# Mutations in a nanobody designed against a Pseudanabaena response regulator receiver protein

Target, the response regulator receiver protein: MQRRKESLENLENNLLENGSEQDLLINPLILLADDNPINIETFANYLTSRGYRVILAANGQEAIDLAIAQKPNLVLMDIQMPVLDGIAAIEIIRANPFLKHIPIVALTALAMQGDREKCMAVGANEYLAKPVQLSHLTATIQRLLSSSA

Starting nanobody (the binder), numbered sequentially along the chain: QVQLVESGGGLVQAGGSLKVSCAASGRTYSLGIMAWFRQAPGKEREFVSGITWGGRTEYADSVKGRFTISRDNTKNTVSLQMDSLKPEDTAVYYCAADLIVRDGLPSEGDYAYWGQGTQVTVSS

A model of the two together, with the target as the first chain:
């Protein structure tokens, strides 16, 4: 029987051999689209402390451009942004054959009737109302990355 | 995409101080990681200091306690305050950056954007 050290190395090798999906999950790339500097600082610091890599977009157009250029594993999309809002950005991402399967979590301060339905209708995978509880955000990201890989 | 421009280099006597700065211009996405490298004549480029989005800093052993890196995330700028300068600090100082925010600094080859450099000369 292999020693304990070798058993841990074998487990690590098996995880890597099960495919590129586990390589992507080691340091997943999150596109954070939000125009509020305070939200950006809070979310980016939290996500990186949890082992995520983050790219930052200040509006919906930047989010689309960076999604094309960087191919993130998941998008956190604030809905109320200048230039191009998050709903329009989600629609454009979903129309792109190279991006359409990327998980999208919509973030919004508006909890009015129909806001969730609008986000889901344009292709968001999840909807979270602000203020976002950070542990809930991480759990949502982990769940979506595990199911869609 | 991102254009990095260094400033603040020059000639200074040993024991003196100098501050170099780097600003991003052009089509400006927020920069995740920012760093300074330097290259002395006849030597390979080497890491000097780097800073993450969250403000975590790293320094080469040769400059610890003498150099201080700082950044302004709103302006996409990074600065290096260099105190107690020595002749061996003479080099071209390069600003480097990448879009990806991460907890830690990557290897030199993972910085996507580089400035043209600014000369720092320390006379004895």
């Amino acid at each position: 029987m292999q020693r304990r050290k070798e058993s841990l190395e074998n487990l690590e090798n098996n995880l890597l051999e099960n495919g590129s999906e586990q390589d992507l999950l080691i340091n997943p790339l999150i596109l954070l689209a939000d125009d509020n500097p305070i939200n950006i600082e809070t979310f980016a610091n939290y996500l990186t402390s949890r082992g995520y890599r983050v790219i930052l977009a200040a509006n919906g157009q930047e989010a689309i451009d960076l999604a094309i250029a960087q191919k993130p594993n998941l998008v956190l999309m604030d809905i109320q942004m200048p230039v191009l809002d998050g709903i329009a950005a989600i629609e454009i991402i979903r129309a792109n054959p190279f991006l359409k399967h990327i998980p999208i979590v919509a973030l919004t301060a508006l909890a009015m009737q129909g806001d969730r339905e609008k986000c889901m209708a344009v292709g968001a995978n999840e909807y979270l109302a602000k203020p976002v509880q950070l542990s809930h955000l991480t759990a949502t990201i982990q769940r979506l990355l595990s199911s869609s890989a | 995409q991102v254009q990095l421009v260094e400033s603040g280099g020059g000639l200074v006597q040993a024991g003196g101080s100098l501050k170099v700065s780097c600003a991003a211009s052009g089509r400006t996405y927020s920069l995740g990681i920012m760093a300074w490298f330097r290259q002395a004549p006849g030597k390979e480029r080497e890491f000097v200091s780097g800073i993450t989005w969250g403000g975590r800093t790293e320094y080469a052993d040769s400059v610890k306690g003498r150099f201080t890196i700082s950044r302004d995330n709103t302006k996409n700028t990074v600065s290096l305050q260099m105190d107690s300068l020595k002749p061996e600090d003479t080099a071209v100082y390069y600003c480097a950056a990448d879009l990806i925010v991460r907890d830690g600094l990557p290897s030199e080859g993972d910085y996507a954007y580089w400035g043209q450099g600014t000369q720092v000369t320390v006379s004895s």

All structures and all effects of sequence changes were computed with a predictive model, and none was measured.

## Trial 1: Y29->F, L99->N and V101->T

Binder Y29 (CDR1) rested against target E62 and L66. In CDR3, L99 grazed target V54, I55, L66 and Q70, while V101 contacted T48, V54 and L56 and formed a backbone hydrogen bond with V54. Binding with the three mutations was predicted to worsen, so the starting design remained the reference. F29 lost target E62, N99 remained peripheral, and T101 kept only its V54 interactions. Reduced nonpolar contact may have contributed, but no mutation was isolated.

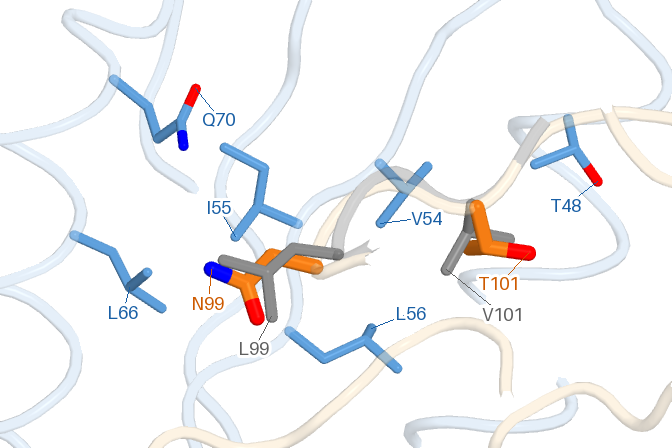
V101->T and L99->N with target T48, V54, I55, L56, L66 and Q70; old side chains are gray, new ones orange and target residues blue. Only one of the repeated predictions is pictured each time, with dashes for its possible hydrogen bonds; the text goes by what most predictions agree on, which may be fewer bonds.

## Trial 2: G54->D

Binder G54, in CDR2, lay at the edge of target N45. The G54->D mutation compromised predicted affinity. The aspartate hydrogen-bonded to N45 but sat near target E41, and binder I100 lost contact with target L29. Repulsion between the two carboxylates may have outweighed the new bond.

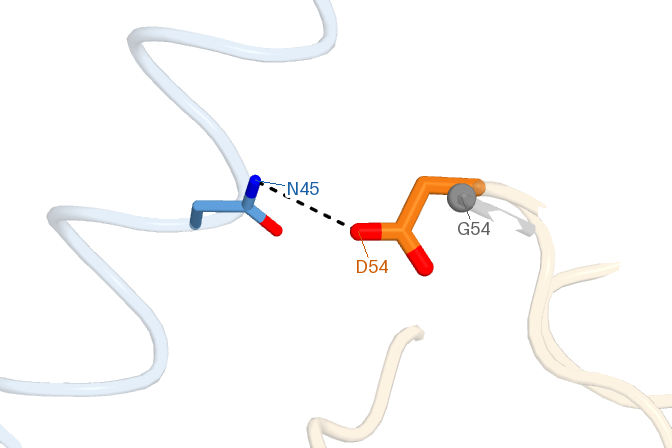
G54->D with target N45, the old binder superimposed on the new pose.

## Trial 3: R102->Y

Binder R102, in CDR3, sat close to target R53, another positive residue. The computed verdict on the tyrosine variant was detrimental. Y102 removed the like-charge pairing but only brushed target T48, suggesting that the repulsion had cost little and that the ring offered little in return.

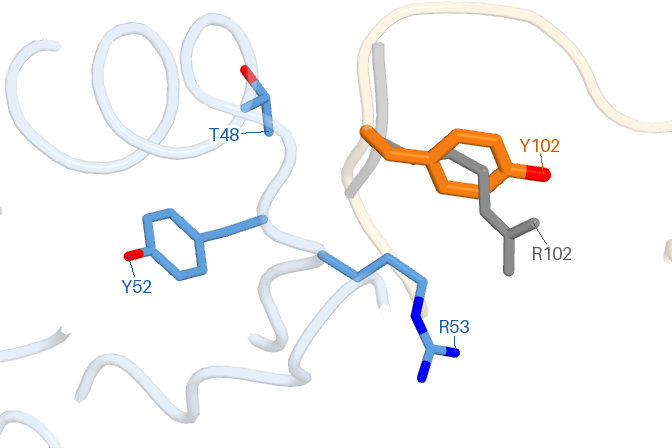
R102->Y with target T48, Y52 and R53.

## Trial 4: R102->L

The same binder arginine, beside target R53, was replaced with leucine. In the reference, R102->L appeared unfavorable to predicted binding. L102 lay against target R53 and binder Y29 gained target D65, while binder I100 lost target L29. Neither uncharged replacement helped, and the contacts did not clearly explain the preference for arginine.

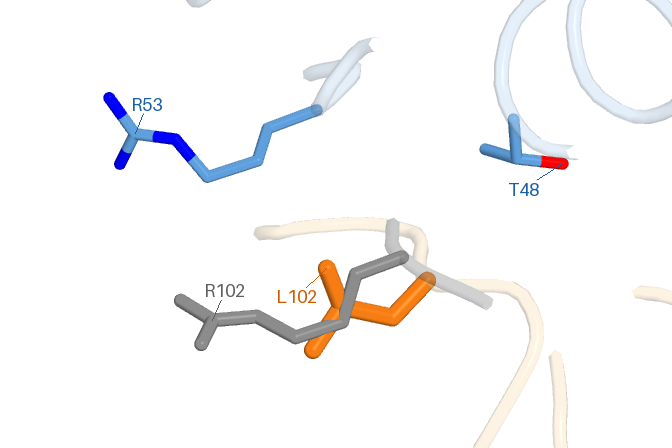
R102->L with target T48 and R53.

## Trial 5: T28->G

Binder T28, in CDR1, made marginal contact with target E62. The modelled effect of T28->G on binding was a probable impairment. G28 remained marginal and binder W53 gained target E41, so the contacts did not account for the result. Glycine may have made the loop more flexible.

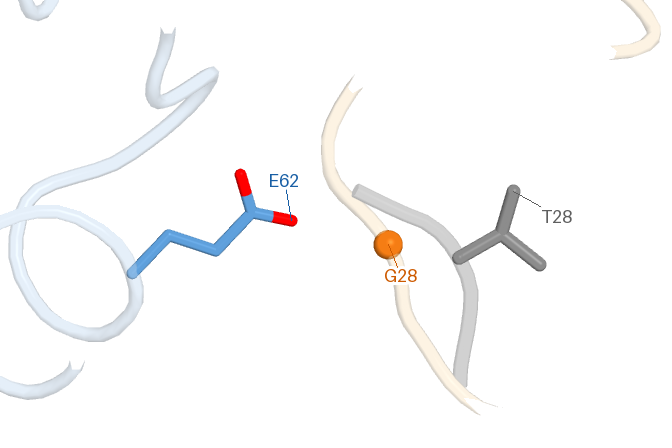
T28->G with target E62.

## Trial 6: I100->T, V101->W and G104->T

In CDR3, binder I100 lay against target L29, R53 and I55, V101 contacted T48, V54 and L56, and G104 had no stable contact. The variant was predicted to gain affinity and became the reference.

The pose shifted. W101 kept the backbone hydrogen bond to target V54 and the contacts with V54 and L56, gave up T48, and reached helix residues E41, A44 and N45, also hydrogen-bonding to N45. T100 only skimmed the target strand, and T104 stayed clear. Binder Y29, W53 and L99 gained target D65, P37 and L66, respectively, and binder R102 no longer sat near target R53. The broad indole ring bridging helix and strand was a plausible source of the gain, although the three mutations were not separated.

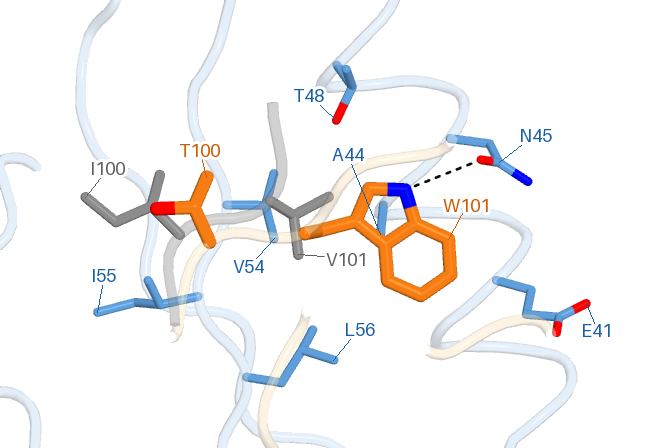
V101->W and I100->T with target E41, A44, N45, T48, V54, I55 and L56.

## Trial 7: D103->L

Binder D103, in CDR3, had only slight contact with target N45. Binding with D103->L was predicted to improve, and the mutation was carried forward. L103 settled against target N45 and T48, although binder L99 lost target L66. Leucine probably suited this uncharged stretch of helix because it could cover the surface without the cost of stripping water from a carboxylate.

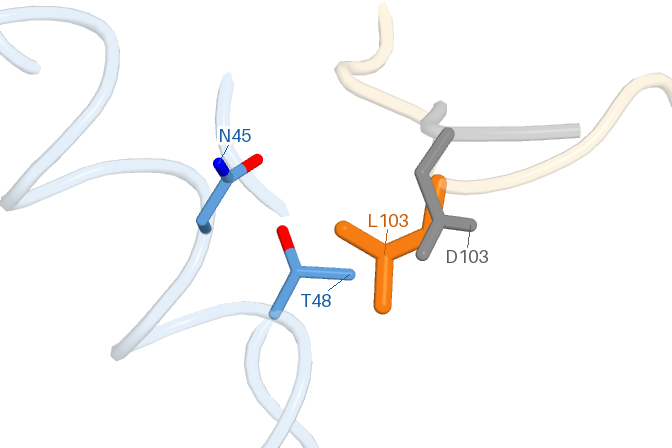
D103->L with target N45 and T48.

## Trial 8: I33->V

Binder I33, in CDR1, had no persistent contact with the target. The I33->V mutation left predicted affinity about the same, and the reference retained isoleucine. V33 was likewise outside the interface, which probably explained why losing a methyl group mattered so little.

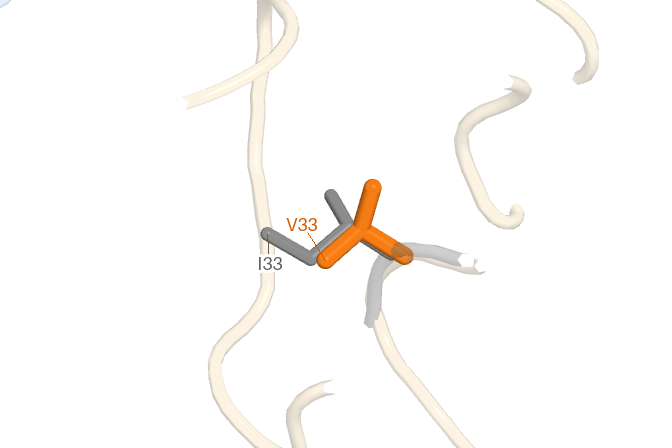
I33->V, with no target residue close enough to be drawn.

## Trial 9: L99->V

In the reference, binder L99 contacted target I55 and Q70. The valine variant was evaluated, and the predicted verdict was detrimental. V99 kept I55 but lost Q70. The shorter side chain was apparently less able to span the space between the target's strand and the helix carrying Q70.

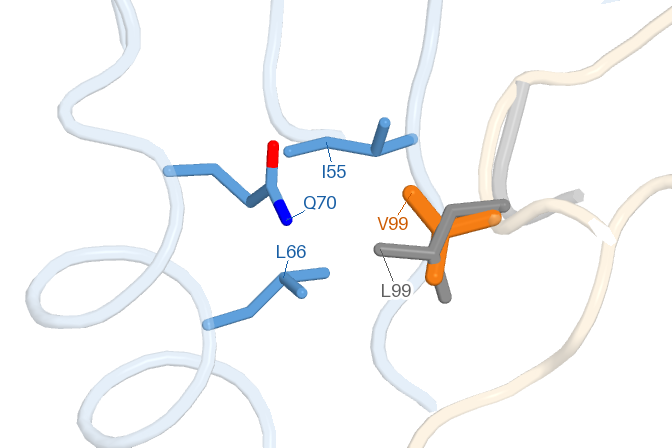
L99->V with target I55, L66 and Q70.

## Trial 10: G32->A

Binder G32, in CDR1, made no lasting contact with the target. Placed in the reference, G32->A appeared favorable to predicted binding, and it was retained. The new methyl group met target L56. Binder S30 gained hydrogen bonds to target E62, including through its backbone, and binder T52 gained one to target E41, while binder L99 loosened from target I55 and Q70. Alanine may have both filled a small nonpolar gap and steadied the loop.

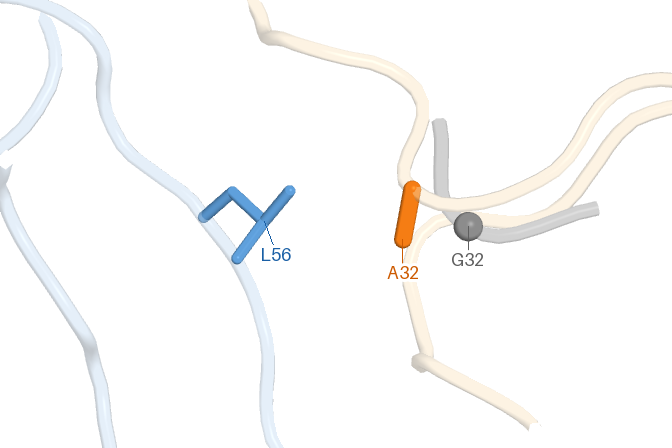
G32->A with target L56.

## Trial 11: I33->V, W101->Q and G109->D

Binder W101 covered target I40, E41, A44, N45, V54 and L56, whereas I33 and G109 (CDR3) had no stable contacts. The predicted effect of the three mutations was a severe impairment, and the reference was unchanged.

Q101 preserved the hydrogen bonds to target N45 and V54 but none of the ring's packing. V33 and D109 stayed clear. Binder W53 lost target D35 and A58, and binder R56 lost packing against target E41, while binder T100 and R102 moved near target R53. Since I33->V had been neutral in an earlier reference, loss of the indole was the likeliest cause, though G109->D could not be excluded.

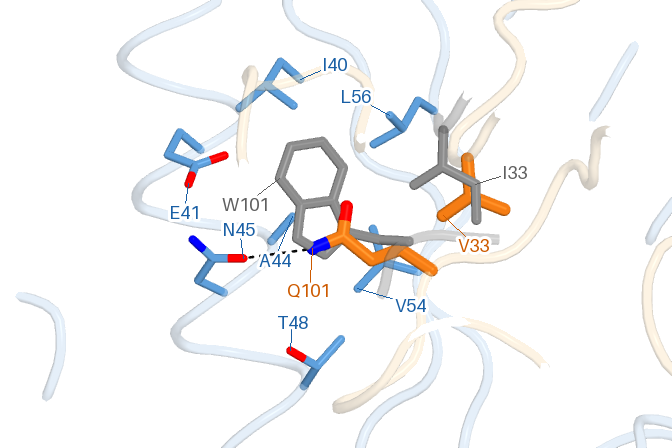
W101->Q and I33->V with target I40, E41, A44, N45, T48, V54 and L56.

## Trial 12: Y29->M

Binder Y29 lay against target D65 and L66 on a helix. The methionine variant was predicted to lose much affinity. M29 found no stable contact, and in CDR2, binder T52 lost its hydrogen bond to target E41 while binder R56 lost interactions with E41 and N45. Tyrosine, with its rigid ring and polar tip, may have anchored the binder on this partly charged surface in a way that flexible methionine could not.

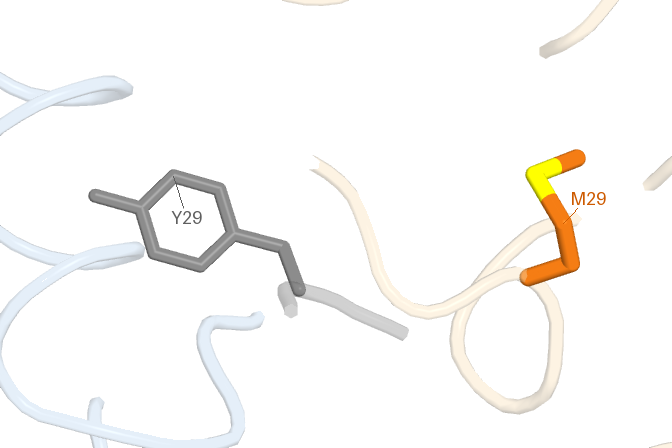
Y29->M, the old binder superimposed on the new pose, with no target residue close enough to be drawn.

## Trial 13: S30->T, T52->L and G54->K

Binder S30 touched target L56 and hydrogen-bonded to E62, T52 hydrogen-bonded to target E41, and G54 grazed target P37 and E41. Binding with these mutations was expected to worsen, and none was kept. T30 retained its contacts except the backbone bond to E62, L52 lost the target, and K54 lay against E41 without a salt bridge. Binder Y29, A32 and W53 lost target D65, L56 and D35, respectively, while L99 regained Q70. The missing hydrogen bonds may have mattered, but individual effects were unresolved.

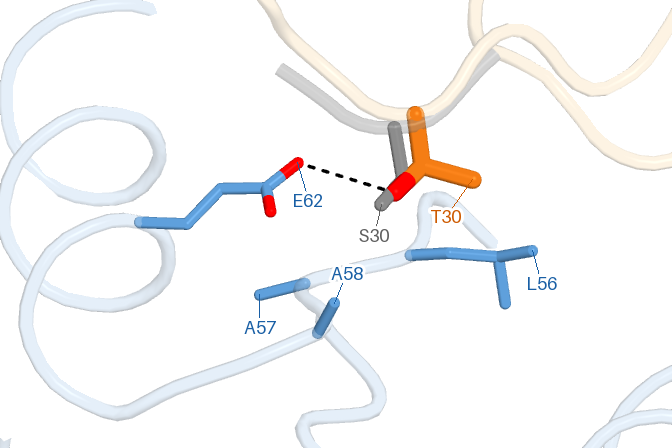
S30->T with target L56, A57, A58 and E62.

## Trial 14: R56->K

Binder R56, in CDR2, lay against target E41, formed a salt bridge with it and hydrogen-bonded to N45. The R56->K mutation reduced predicted affinity. K56 made no stable contact despite keeping the charge. The binder also lost the S30 backbone bond to target E62, the A32 contact with L56 and the T52 bond to E41, while L99 and T100 drew closer to the target strand. Arginine's longer reach and multiple hydrogen-bond donors probably allowed it to engage E41 and N45 together.

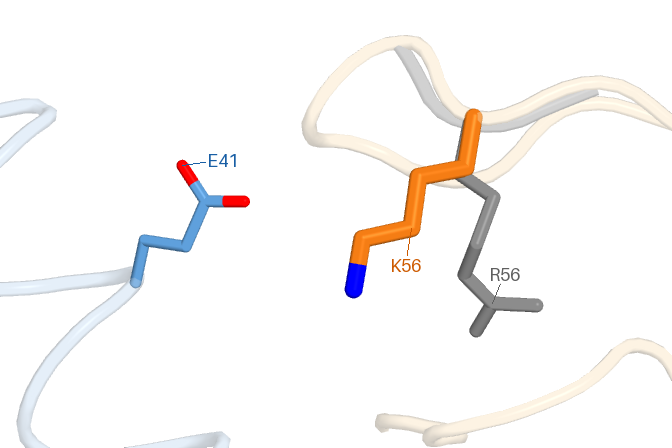
R56->K with target E41, the old binder superimposed on the new pose.

## Trial 15: T28->W, A32->G and L99->D

Binder T28 skimmed target E62, A32 contacted target L56, and L99 lightly touched target V54, I55, L56 and Q70. The computed verdict was strongly detrimental, and the reference stood. The pose shifted: W28 remained marginal, G32 lost L56, and D99 contacted I55 and hydrogen-bonded to Q70. The bonds from binder S30 to target E62 and binder T52 to target E41 disappeared. Reversing G32->A probably contributed, as may placing a charge against nonpolar I55.

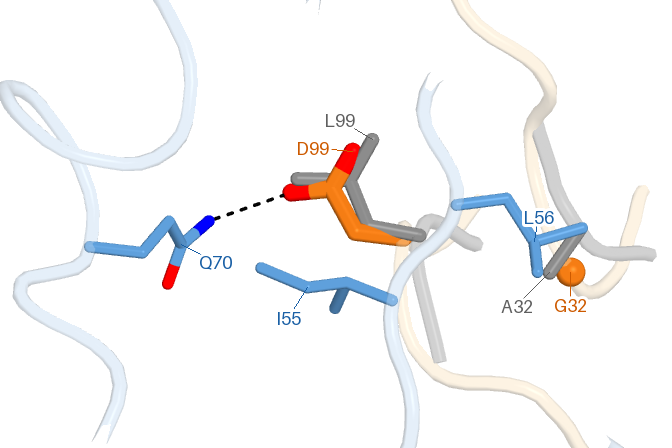
L99->D and A32->G with target I55, L56 and Q70.

## Final design

The best design was the reference from trial 10, carrying G32->A, I100->T, V101->W, D103->L and G104->T. Its predicted binding was far better than that of the starting nanobody, and its interface was modelled with confidence.

Final sequence: QVQLVESGGGLVQAGGSLKVSCAASGRTYSLAIMAWFRQAPGKEREFVSGITWGGRTEYADSVKGRFTISRDNTKNTVSLQMDSLKPEDTAVYYCAADLTWRLTLPSEGDYAYWGQGTQVTVSS

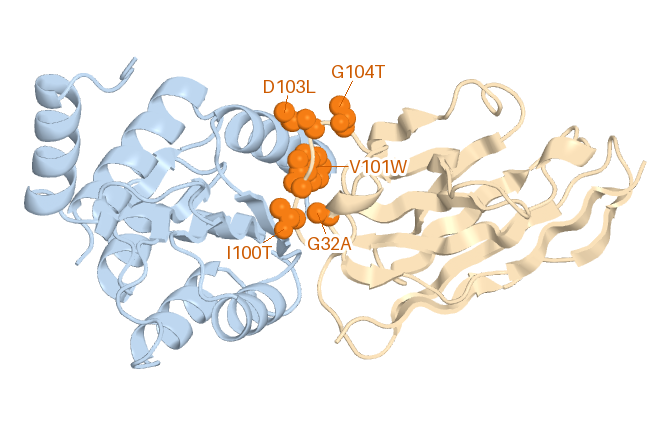
The final complex, with the target in pale blue, the binder in pale orange and side chains differing from the start as orange spheres.

## What the predictions favored at this target

The predictions favored nonpolar coverage of target L56 and the neighboring helix. Binder W101 bridged helix and strand while hydrogen-bonding to target N45 and the V54 backbone. Binder W53 covered target D35, P37, I40, L56 and A58, the small A32 met L56, and L103 extended along N45, T48 and S49. Around this core, the favored arrangement placed binder Y29 on target D65 and L66, hydroxyl-bearing S30 and T52 on target E62 and E41, respectively, and R56 across E41 and N45.

Single binder mutations to avoid, according to the predictions, were glycine at 28, methionine at 29, aspartate at 54 near target E41, lysine at 56, valine at 99, and tyrosine or leucine at 102. Variants with a smaller polar residue at 101 also fared poorly, though always alongside other mutations. Preserving a charge or adding an isolated hydrogen bond was not enough to maintain predicted binding when surrounding contacts were lost.